# Mutations at the interface of a nanobody designed against ApaG

The target is the protein ApaG from Bdellovibrio bacteriovorus. The site consists mostly of β-strands, with adjoining loops and a helical residue.

Target sequence: MQKTSIPDFQITAKVVYVPSESRPDEGYHFFAYKITITNTGSTPAQLMSRHWVITDALGKKEEVRGPGVVGLQPKIQPGQTFEYDSACPLTTSTGSMVGRYFFVGESGESFSVEVPEFYLIAPLALH

Starting nanobody sequence: EVQLLESGGGLVQPGGSLRLSCAASGFTFGATMMSWVRQAPGKGPEWVSGISNIRGRPYYADSVKGRFTISRDNSKNTLYLQMNSLRAEDTAVYYCARGLLYAGSLTIDYRGQGTLVTVSS

A model of the two together, with the target as the first chain:
């Protein structure tokens, strides 16, 4: 009998402000981030698409939706970790991202995994 | 003006190796994700490999994983592709491509003129 289980994923984000790619005097703040996606469940799933909501310090929101991540739709096996880097430049020195990844499981079932809100904060802007 | 100039292509036997280079100018090379895209005769373009600007993290298409190695030297504004264990199906024009990363999207906004790689006996 083939084992079936609920997909379980852990997703973390690590952010760094990149001063060499930023132009604060022109309102351009470059944030790089790394996403780590780990399949902690027992069945494989393929990452199909993503949705981000980006909020700047003035409360302005922008939404980004698209297929995969950085041109890839990885199939993530049980116990496997997939990592990727991306960027989120802002016109304010702080902001946040919150998102969701959409997967298709081994049997063709669709599900999604939330990425809890994480913050984009330029350290020198705070003193 | 953005310029990407590929070099290092040529004729090579199956199982052989080539190293492609891409000299970049007209933009901040270290701030961009760089990629290699190839186009075989009569086929559409195929993304081959990319390397992020942040940590130099490489990405590979399944068709080349384990055989090709992408790298970059930001001090020389140069992108490389080391191609080993070449096969006839690797025959293509290889293009250096600049991408913009935003919230997990990669947008190719400039591509060079390409360098031809021919793998045949």
């Amino acid at each position: 009998m083939q084992k079936t289980s609920i997909p379980d994923f852990q997703i973390t984000a690590k952010v760094v402000y990149v001063p060499s790619e930023s132009r604060p005097d022109e309102g351009y703040h470059f944030f790089a981030y790394k996403i780590t996606i780990t399949n902690t469940g027992s069945t494989p799933a393929q990452l199909m698409s993503r949705h981000w909501v980006i909020t700047d310090a003035l409360g302005k929101k922008e939404e980004v939706r698209g297929p995969g991540v950085v041109g890839l739709q990885p199939k993530i096996q049980p116990g496997q970790t997939f990592e990727y880097d991306s960027a989120c430049p802002l016109t304010t020195s702080t902001g946040s991202m919150v998102g969701r990844y959409f997967f298709v499981g081994e049997s063709g079932e669709s599900f999604s995994v939330e990425v809890p809100e994480f913050y984009l904060i330029a350290p020198l802007a705070l003193h | 003006e953005v310029q990407l100039l590929e070099s290092g292509g040529g004729l090579v036997q199956p199982g052989g190796s080539l190293r492609l280079s891409c000299a970049a100018s007209g933009f901040t090379f270290g701030a961009t994700m760089m990629s290699w895209v190839r186009q075989a005769p009569g086929k559409g373009p195929e993304w081959v490999s990319g390397i992020s600007n942040i940590r130099g993290r490489p990405y590979y298409a399944d068709s080349v994983k384990g055989r090709f190695t992408i790298s970059r030297d930001n001090s020389k504004n140069t992108l490389y592709l080391q191609m080993n264990s070449l096969r006839a199906e690797d025959t293509a024009v290889y293009y250096c491509a600049r991408g913009l990363l935003y919230a997990g999207s990669l947008t190719i906004d400039y591509r060079g003129q390409g360098t031809l790689v021919t793998v045949s006996s």

All structures and effects come from comparing computer models of the complex, not from measurement. Numbering is sequential along each chain and follows no antibody scheme.

In the starting model, the binder's CDR2 lies against target A32, K34, E83 and D85 and extends to V70, L72 and Y84. CDR3 meets target R50, W52, V64 and their neighbors, while CDR1 reaches the helix at target E21. Each mutant is made from, and compared with, the template, meaning the best design so far.

## S52N and Y59K

Together, S52N and Y59K in CDR2 are predicted to be harmful, and the template is unchanged. Binder S52 hydrogen bonds to target D85, whereas N52 finds no consistent partner. Binder Y59 rests on target V70, L72 and Y84 and bonds to the D85 backbone, but K59 keeps only L72. Either the lost bonds or a charge on this nonpolar patch could be responsible.

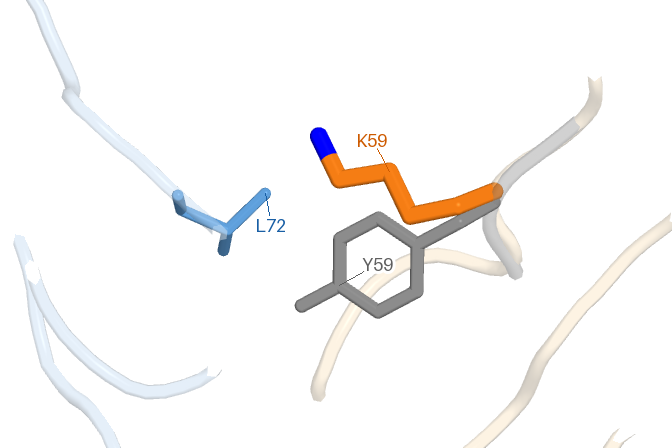
Y59K near target L72, with the old binder laid onto the new pose; the old side chain is gray, the new one orange and target residues blue. Dashes in these pictures mark polar contacts in a single prediction; the discussion ignores those that don't recur across predictions.

## R55F and A103G

The pairing of R55F in CDR2 with A103G in CDR3 is computed to be favorable and becomes the template. Binder R55 touches only target K34, another positive residue, while F55 spreads across V16, A32, Y33, K34 and D85. Binder G103 gives up alanine's packing against target W52 and V64 but retains backbone hydrogen bonds to R50, W52 and A87. An uncharged ring plausibly suits this strand surface better than arginine, although the two mutations are not tested apart.

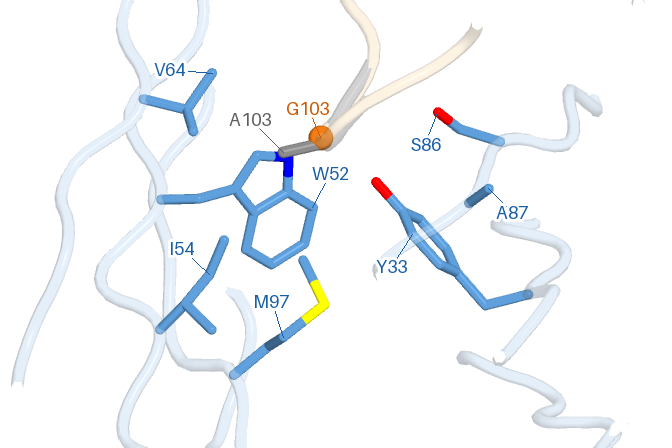
A103G among target Y33, W52, I54, V64, S86 and A87.

## G30L

G30L in CDR1 is predicted to be harmless but of no benefit, so it is not kept. Neither glycine nor leucine holds a lasting contact with the target. Elsewhere, binder T28 gains a hydrogen bond to target E21 and binder R57 loses its salt bridge to target D85, with no evident net effect.

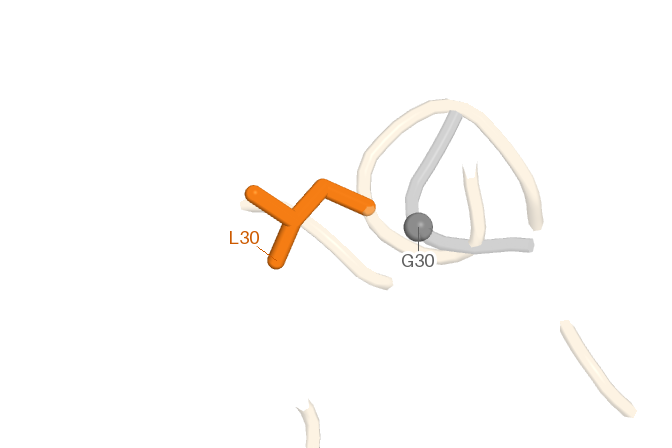
G30L, with no target residue close enough to draw.

## S52Y

S52Y in CDR2 is predicted to stabilize the complex and is carried forward. Serine's hydrogen bond to target D85 gives way to tyrosine packing against the same residue. In CDR3, binder L101 now reaches target V70, and the G103 backbone bonds to target S86. The ring may fill space that serine leaves open and help seat the neighboring loop.

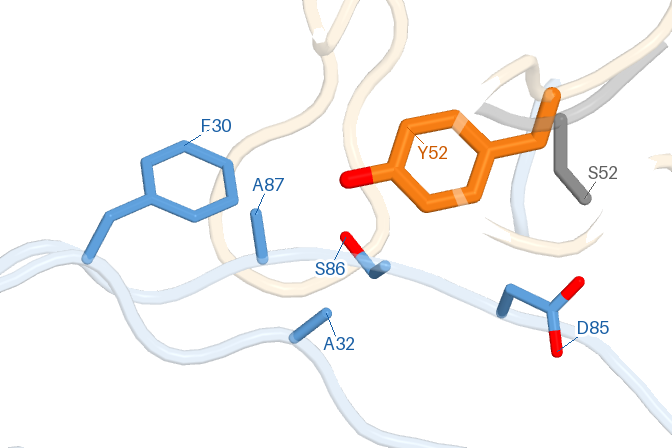
S52Y beside target F30, A32, D85, S86 and A87.

## Y102L and G104Y

The CDR3 mutant carrying Y102L and G104Y is computed to be strongly unfavorable and is discarded. In the template, binder Y102 lies against target I54, V64, C88 and P89 and hydrogen bonds to E62. The backbone of binder G104 bonds to target Y33, R50, V70 and S86. The mutant cannot be placed reliably on the target, so its contacts are unknown. Removing the ring at 102, crowding a ring into 104, or both may disrupt the loop's fit.

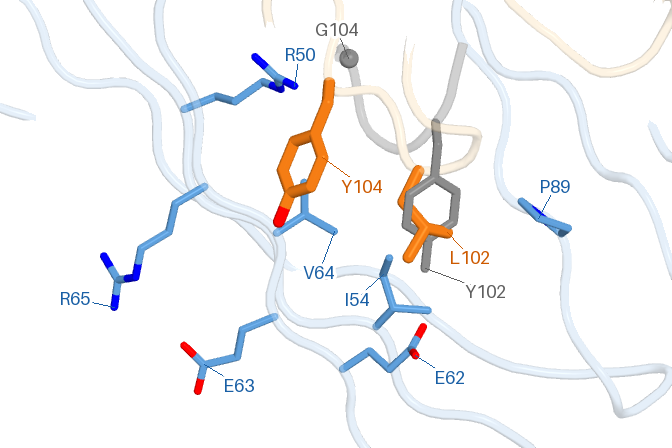
Y102L and G104Y with target R50, I54, E62, V64 and P89.

## F55A and L101N

Combining F55A in CDR2 with L101N in CDR3 is predicted to destabilize the complex severely, and the template stands. Binder F55 covers target V16, A32 and D85, and binder L101 touches target V70 and S86. Alanine is much smaller than phenylalanine and asparagine is polar, so both loops lose nonpolar surface. That loss is a likely cause, but the mutant's modelled position is too uncertain to interpret.

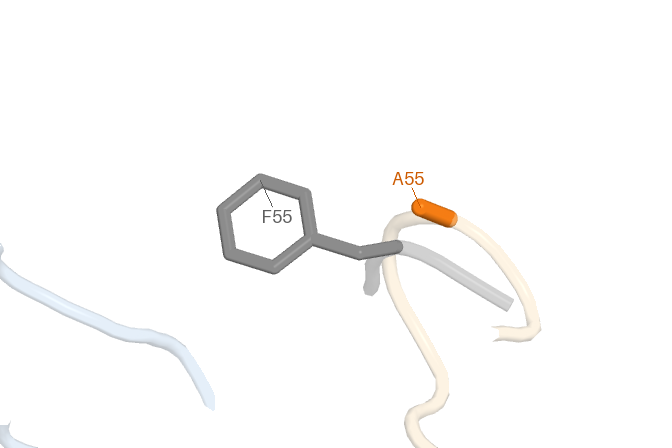
F55A, with the old binder laid onto the new pose and no target residue near enough to draw.

## F29S and G30L

In CDR1, F29S with G30L is predicted to be helpful, and both enter the template. Binder F29 has no persistent target contact, and G30 only grazes target E21. After mutation, the S29 side chain and the L30 backbone both hydrogen bond to that glutamate. Since G30L alone is neutral on an earlier template, the gain may come from the serine or from the pair reshaping the loop together.

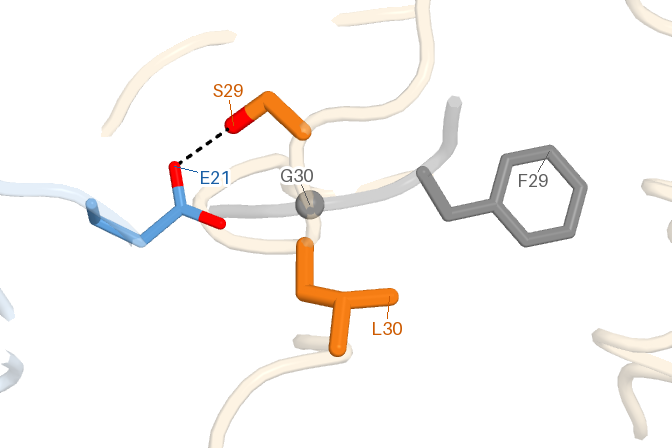
F29S and G30L next to target E21.

## S29K

S29K is computed to be neutral, and serine stays. The lysine replaces a hydrogen bond to target E21 with a salt bridge, while binder Y102 and G104 lose bonds to target E62 and R50, respectively. These changes may cancel, or the ion pair may gain little after the cost of shedding water.

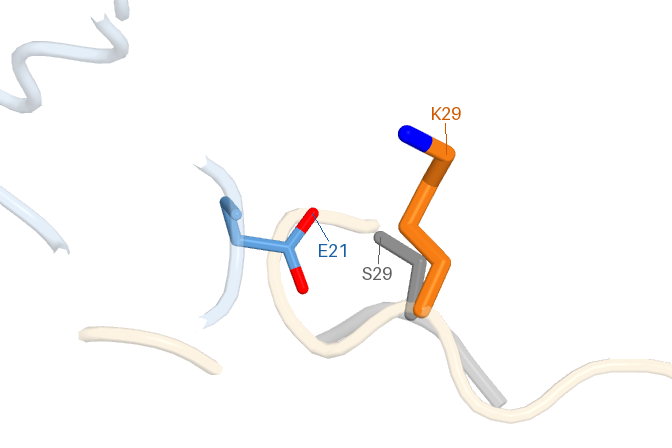
S29K next to target E21.

## L100R

L100R in CDR3 is predicted to be slightly helpful and is retained. Neither leucine nor arginine engages the target consistently, and the only added contact is a hydrogen bond from binder Y59 to target D85. The contacts offer no clear explanation for this small gain.

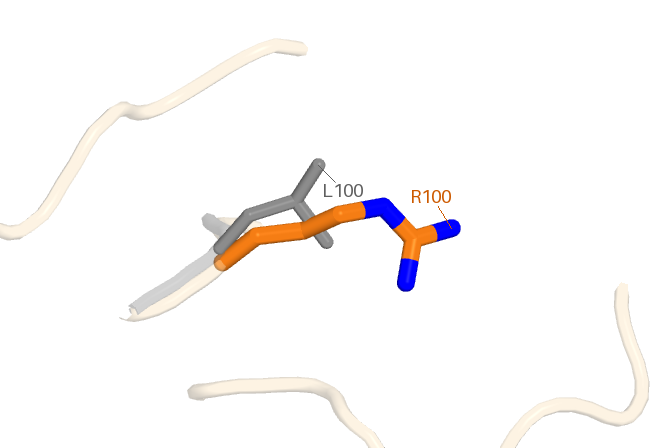
L100R, with no target residue within drawing range.

## G104D

G104D in CDR3 is predicted to leave the stability of the complex about the same, so the template keeps glycine. Glycine interacts through its backbone, bonding to target R50, V70 and S86. Aspartate preserves the latter two bonds, adds side-chain bonds to target Y33, W52, Y84 and S86, and presses against R50 and V69. There is evidently room for a short side chain, but the cost of burying a charge may offset the new bonds.

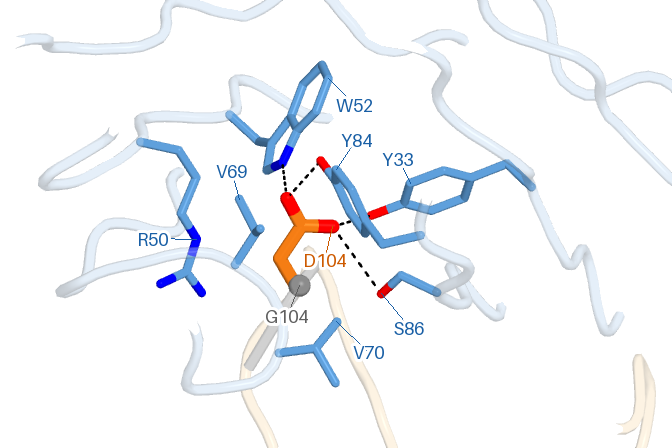
G104D surrounded by target Y33, R50, W52, V69, V70, Y84 and S86.

## S29R and Y102N

S29R in CDR1 together with Y102N in CDR3 is predicted to be very harmful, and neither is adopted. Binder R29 forms a salt bridge to target E21, as lysine does in the neutral S29K mutant. Binder N102 merely brushes target R50, S86, A87 and P89, losing the tyrosine's broad packing and its bond to E62. Uncovering the nonpolar patch around target I54 and V64 is the likelier cause, though Y102N is not tested alone.

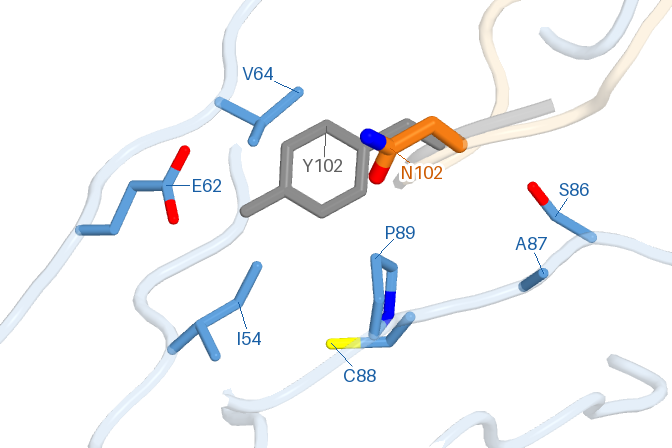
Y102N facing target I54, E62, V64, C88 and P89.

## G104E

G104E is computed to be unfavorable and is set aside. Where glycine offers only backbone, glutamate hydrogen bonds to target Y33, W52, Y84 and S86 and packs extensively around them. Meanwhile, binder Y52 and F55 lose contact with target D85 and V16, respectively. Because aspartate is tolerated, the extra methylene may overfill the pocket and shift CDR2.

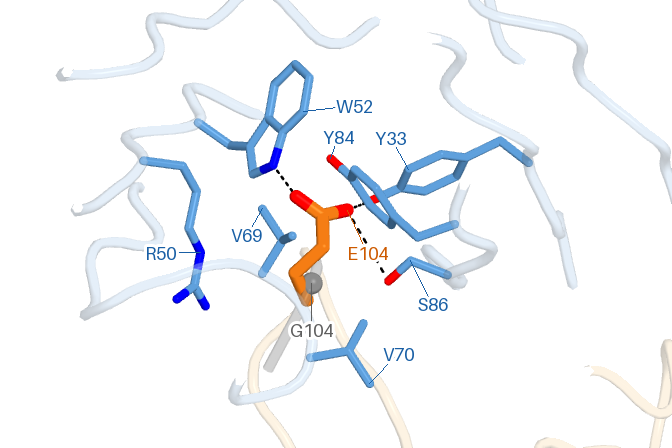
G104E amid target Y33, R50, W52, V69, V70, Y84 and S86.

## Y102I and G103Q

The adjacent mutations Y102I and G103Q are predicted to destabilize the complex and are not kept. Of the tyrosine's target partners, binder I102 retains only P89. Binder Q103 takes over packing against target I54, V64 and C88 but lacks glycine's backbone bond to W52. A flexible, polar glutamine is probably a poor substitute for a ring on this patch, although either mutation could contribute.

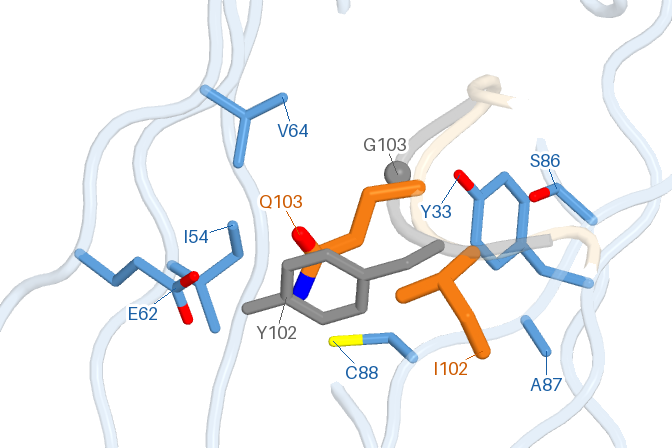
Y102I and G103Q with target Y33, I54, E62, V64, A87 and C88.

## Y52T and Y59N

In CDR2, Y52T with Y59N is predicted to be harmful, so both tyrosines remain. Binder T52 still touches target D85 and adds a hydrogen bond to it. Binder N59 keeps target L72 and Y84, loses V70, and bonds to the E83 backbone in place of D85. The new polar contacts apparently fail to make up for the loss of two aromatic side chains.

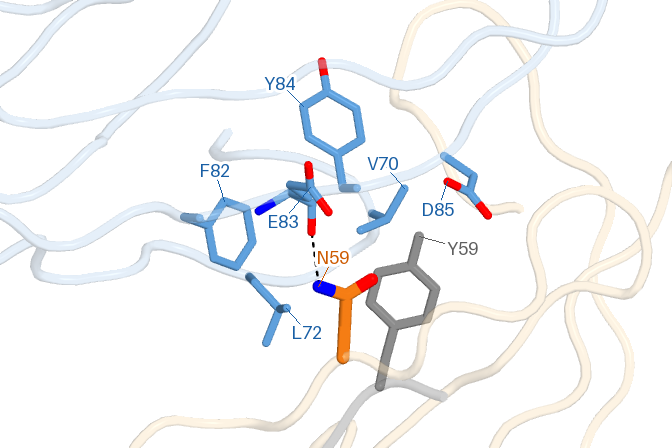
Y59N beside target V70, L72, F82, E83, Y84 and D85.

## Y59I

Y59I is predicted to be harmless, but brings no gain and is not adopted. Isoleucine packs against target L72, F82 and Y84 without the tyrosine's hydrogen bonds to D85, and binder framework residue W47 picks up target V70. This suggests that nonpolar coverage matters more here than those bonds, consistent with the poorer double mutants containing K59 or N59.

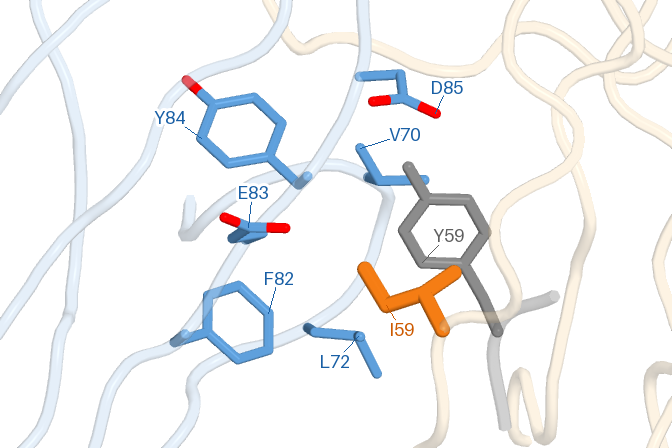
Y59I beside target V70, L72, F82, E83, Y84 and D85.

## M33F and R57L

The mutant with M33F in CDR1 and R57L in CDR2 is computed to be unfavorable, leaving the template as it is. Binder F33 settles against target V70, which methionine hardly reaches. Binder L57 touches target K34, E83, Y84 and D85, removing a repulsion with K34 but also the salt bridges to E83 and D85. CDR1 loses its hydrogen bonds to target E21 as well, so the penalty could arise in either loop.

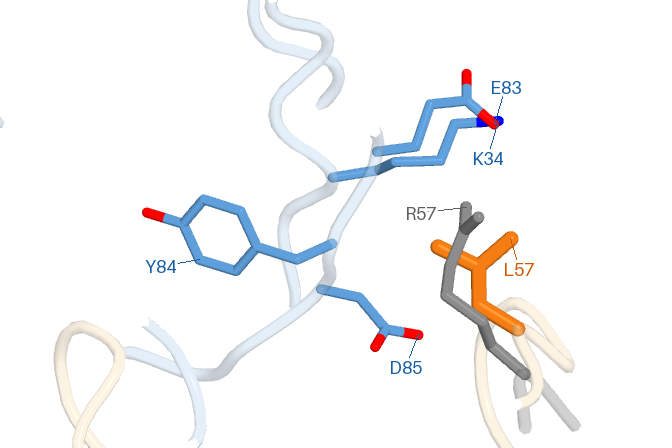
R57L near target K34, E83, Y84 and D85.

## The final design and what the target favors

The best design carries F29S, G30L, S52Y, R55F, L100R and A103G. Its interface is modelled with confidence and is predicted to be far more favorable than the starting one.

Final sequence: EVQLLESGGGLVQPGGSLRLSCAASGFTSLATMMSWVRQAPGKGPEWVSGIYNIFGRPYYADSVKGRFTISRDNSKNTLYLQMNSLRAEDTAVYYCARGRLYGGSLTIDYRGQGTLVTVSS

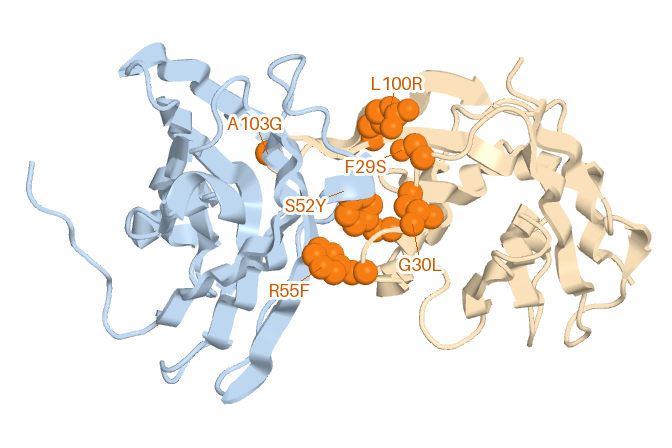
The final complex, with the target pale blue, the binder pale orange and side chains that differ from the start as orange spheres.

The predictions favor an interface carried by CDR3 and CDR2. In CDR3, tyrosine at 102 covers target I54, V64, C88 and P89, leucine at 101 meets target V70, and glycines at 103 and 104 supply backbone hydrogen bonds. In CDR2, the preferred arrangement has aromatic rings at 52 and 55 near target D85, arginine at 57 facing target E83 and D85, and tyrosine or isoleucine at 59 over target L72 and Y84. In CDR1, serine and lysine at 29 serve about equally as partners for target E21.

The predictions argue against side chains larger than aspartate at binder position 104. They also disfavor shrinking the rings at 52, 55 or 102, placing strongly polar residues at 59 or 101, and removing the charge at 57, although this evidence comes from paired mutations. Added contacts alone are not enough: the favored designs cover the target's nonpolar patches while preserving the close backbone fit of CDR3.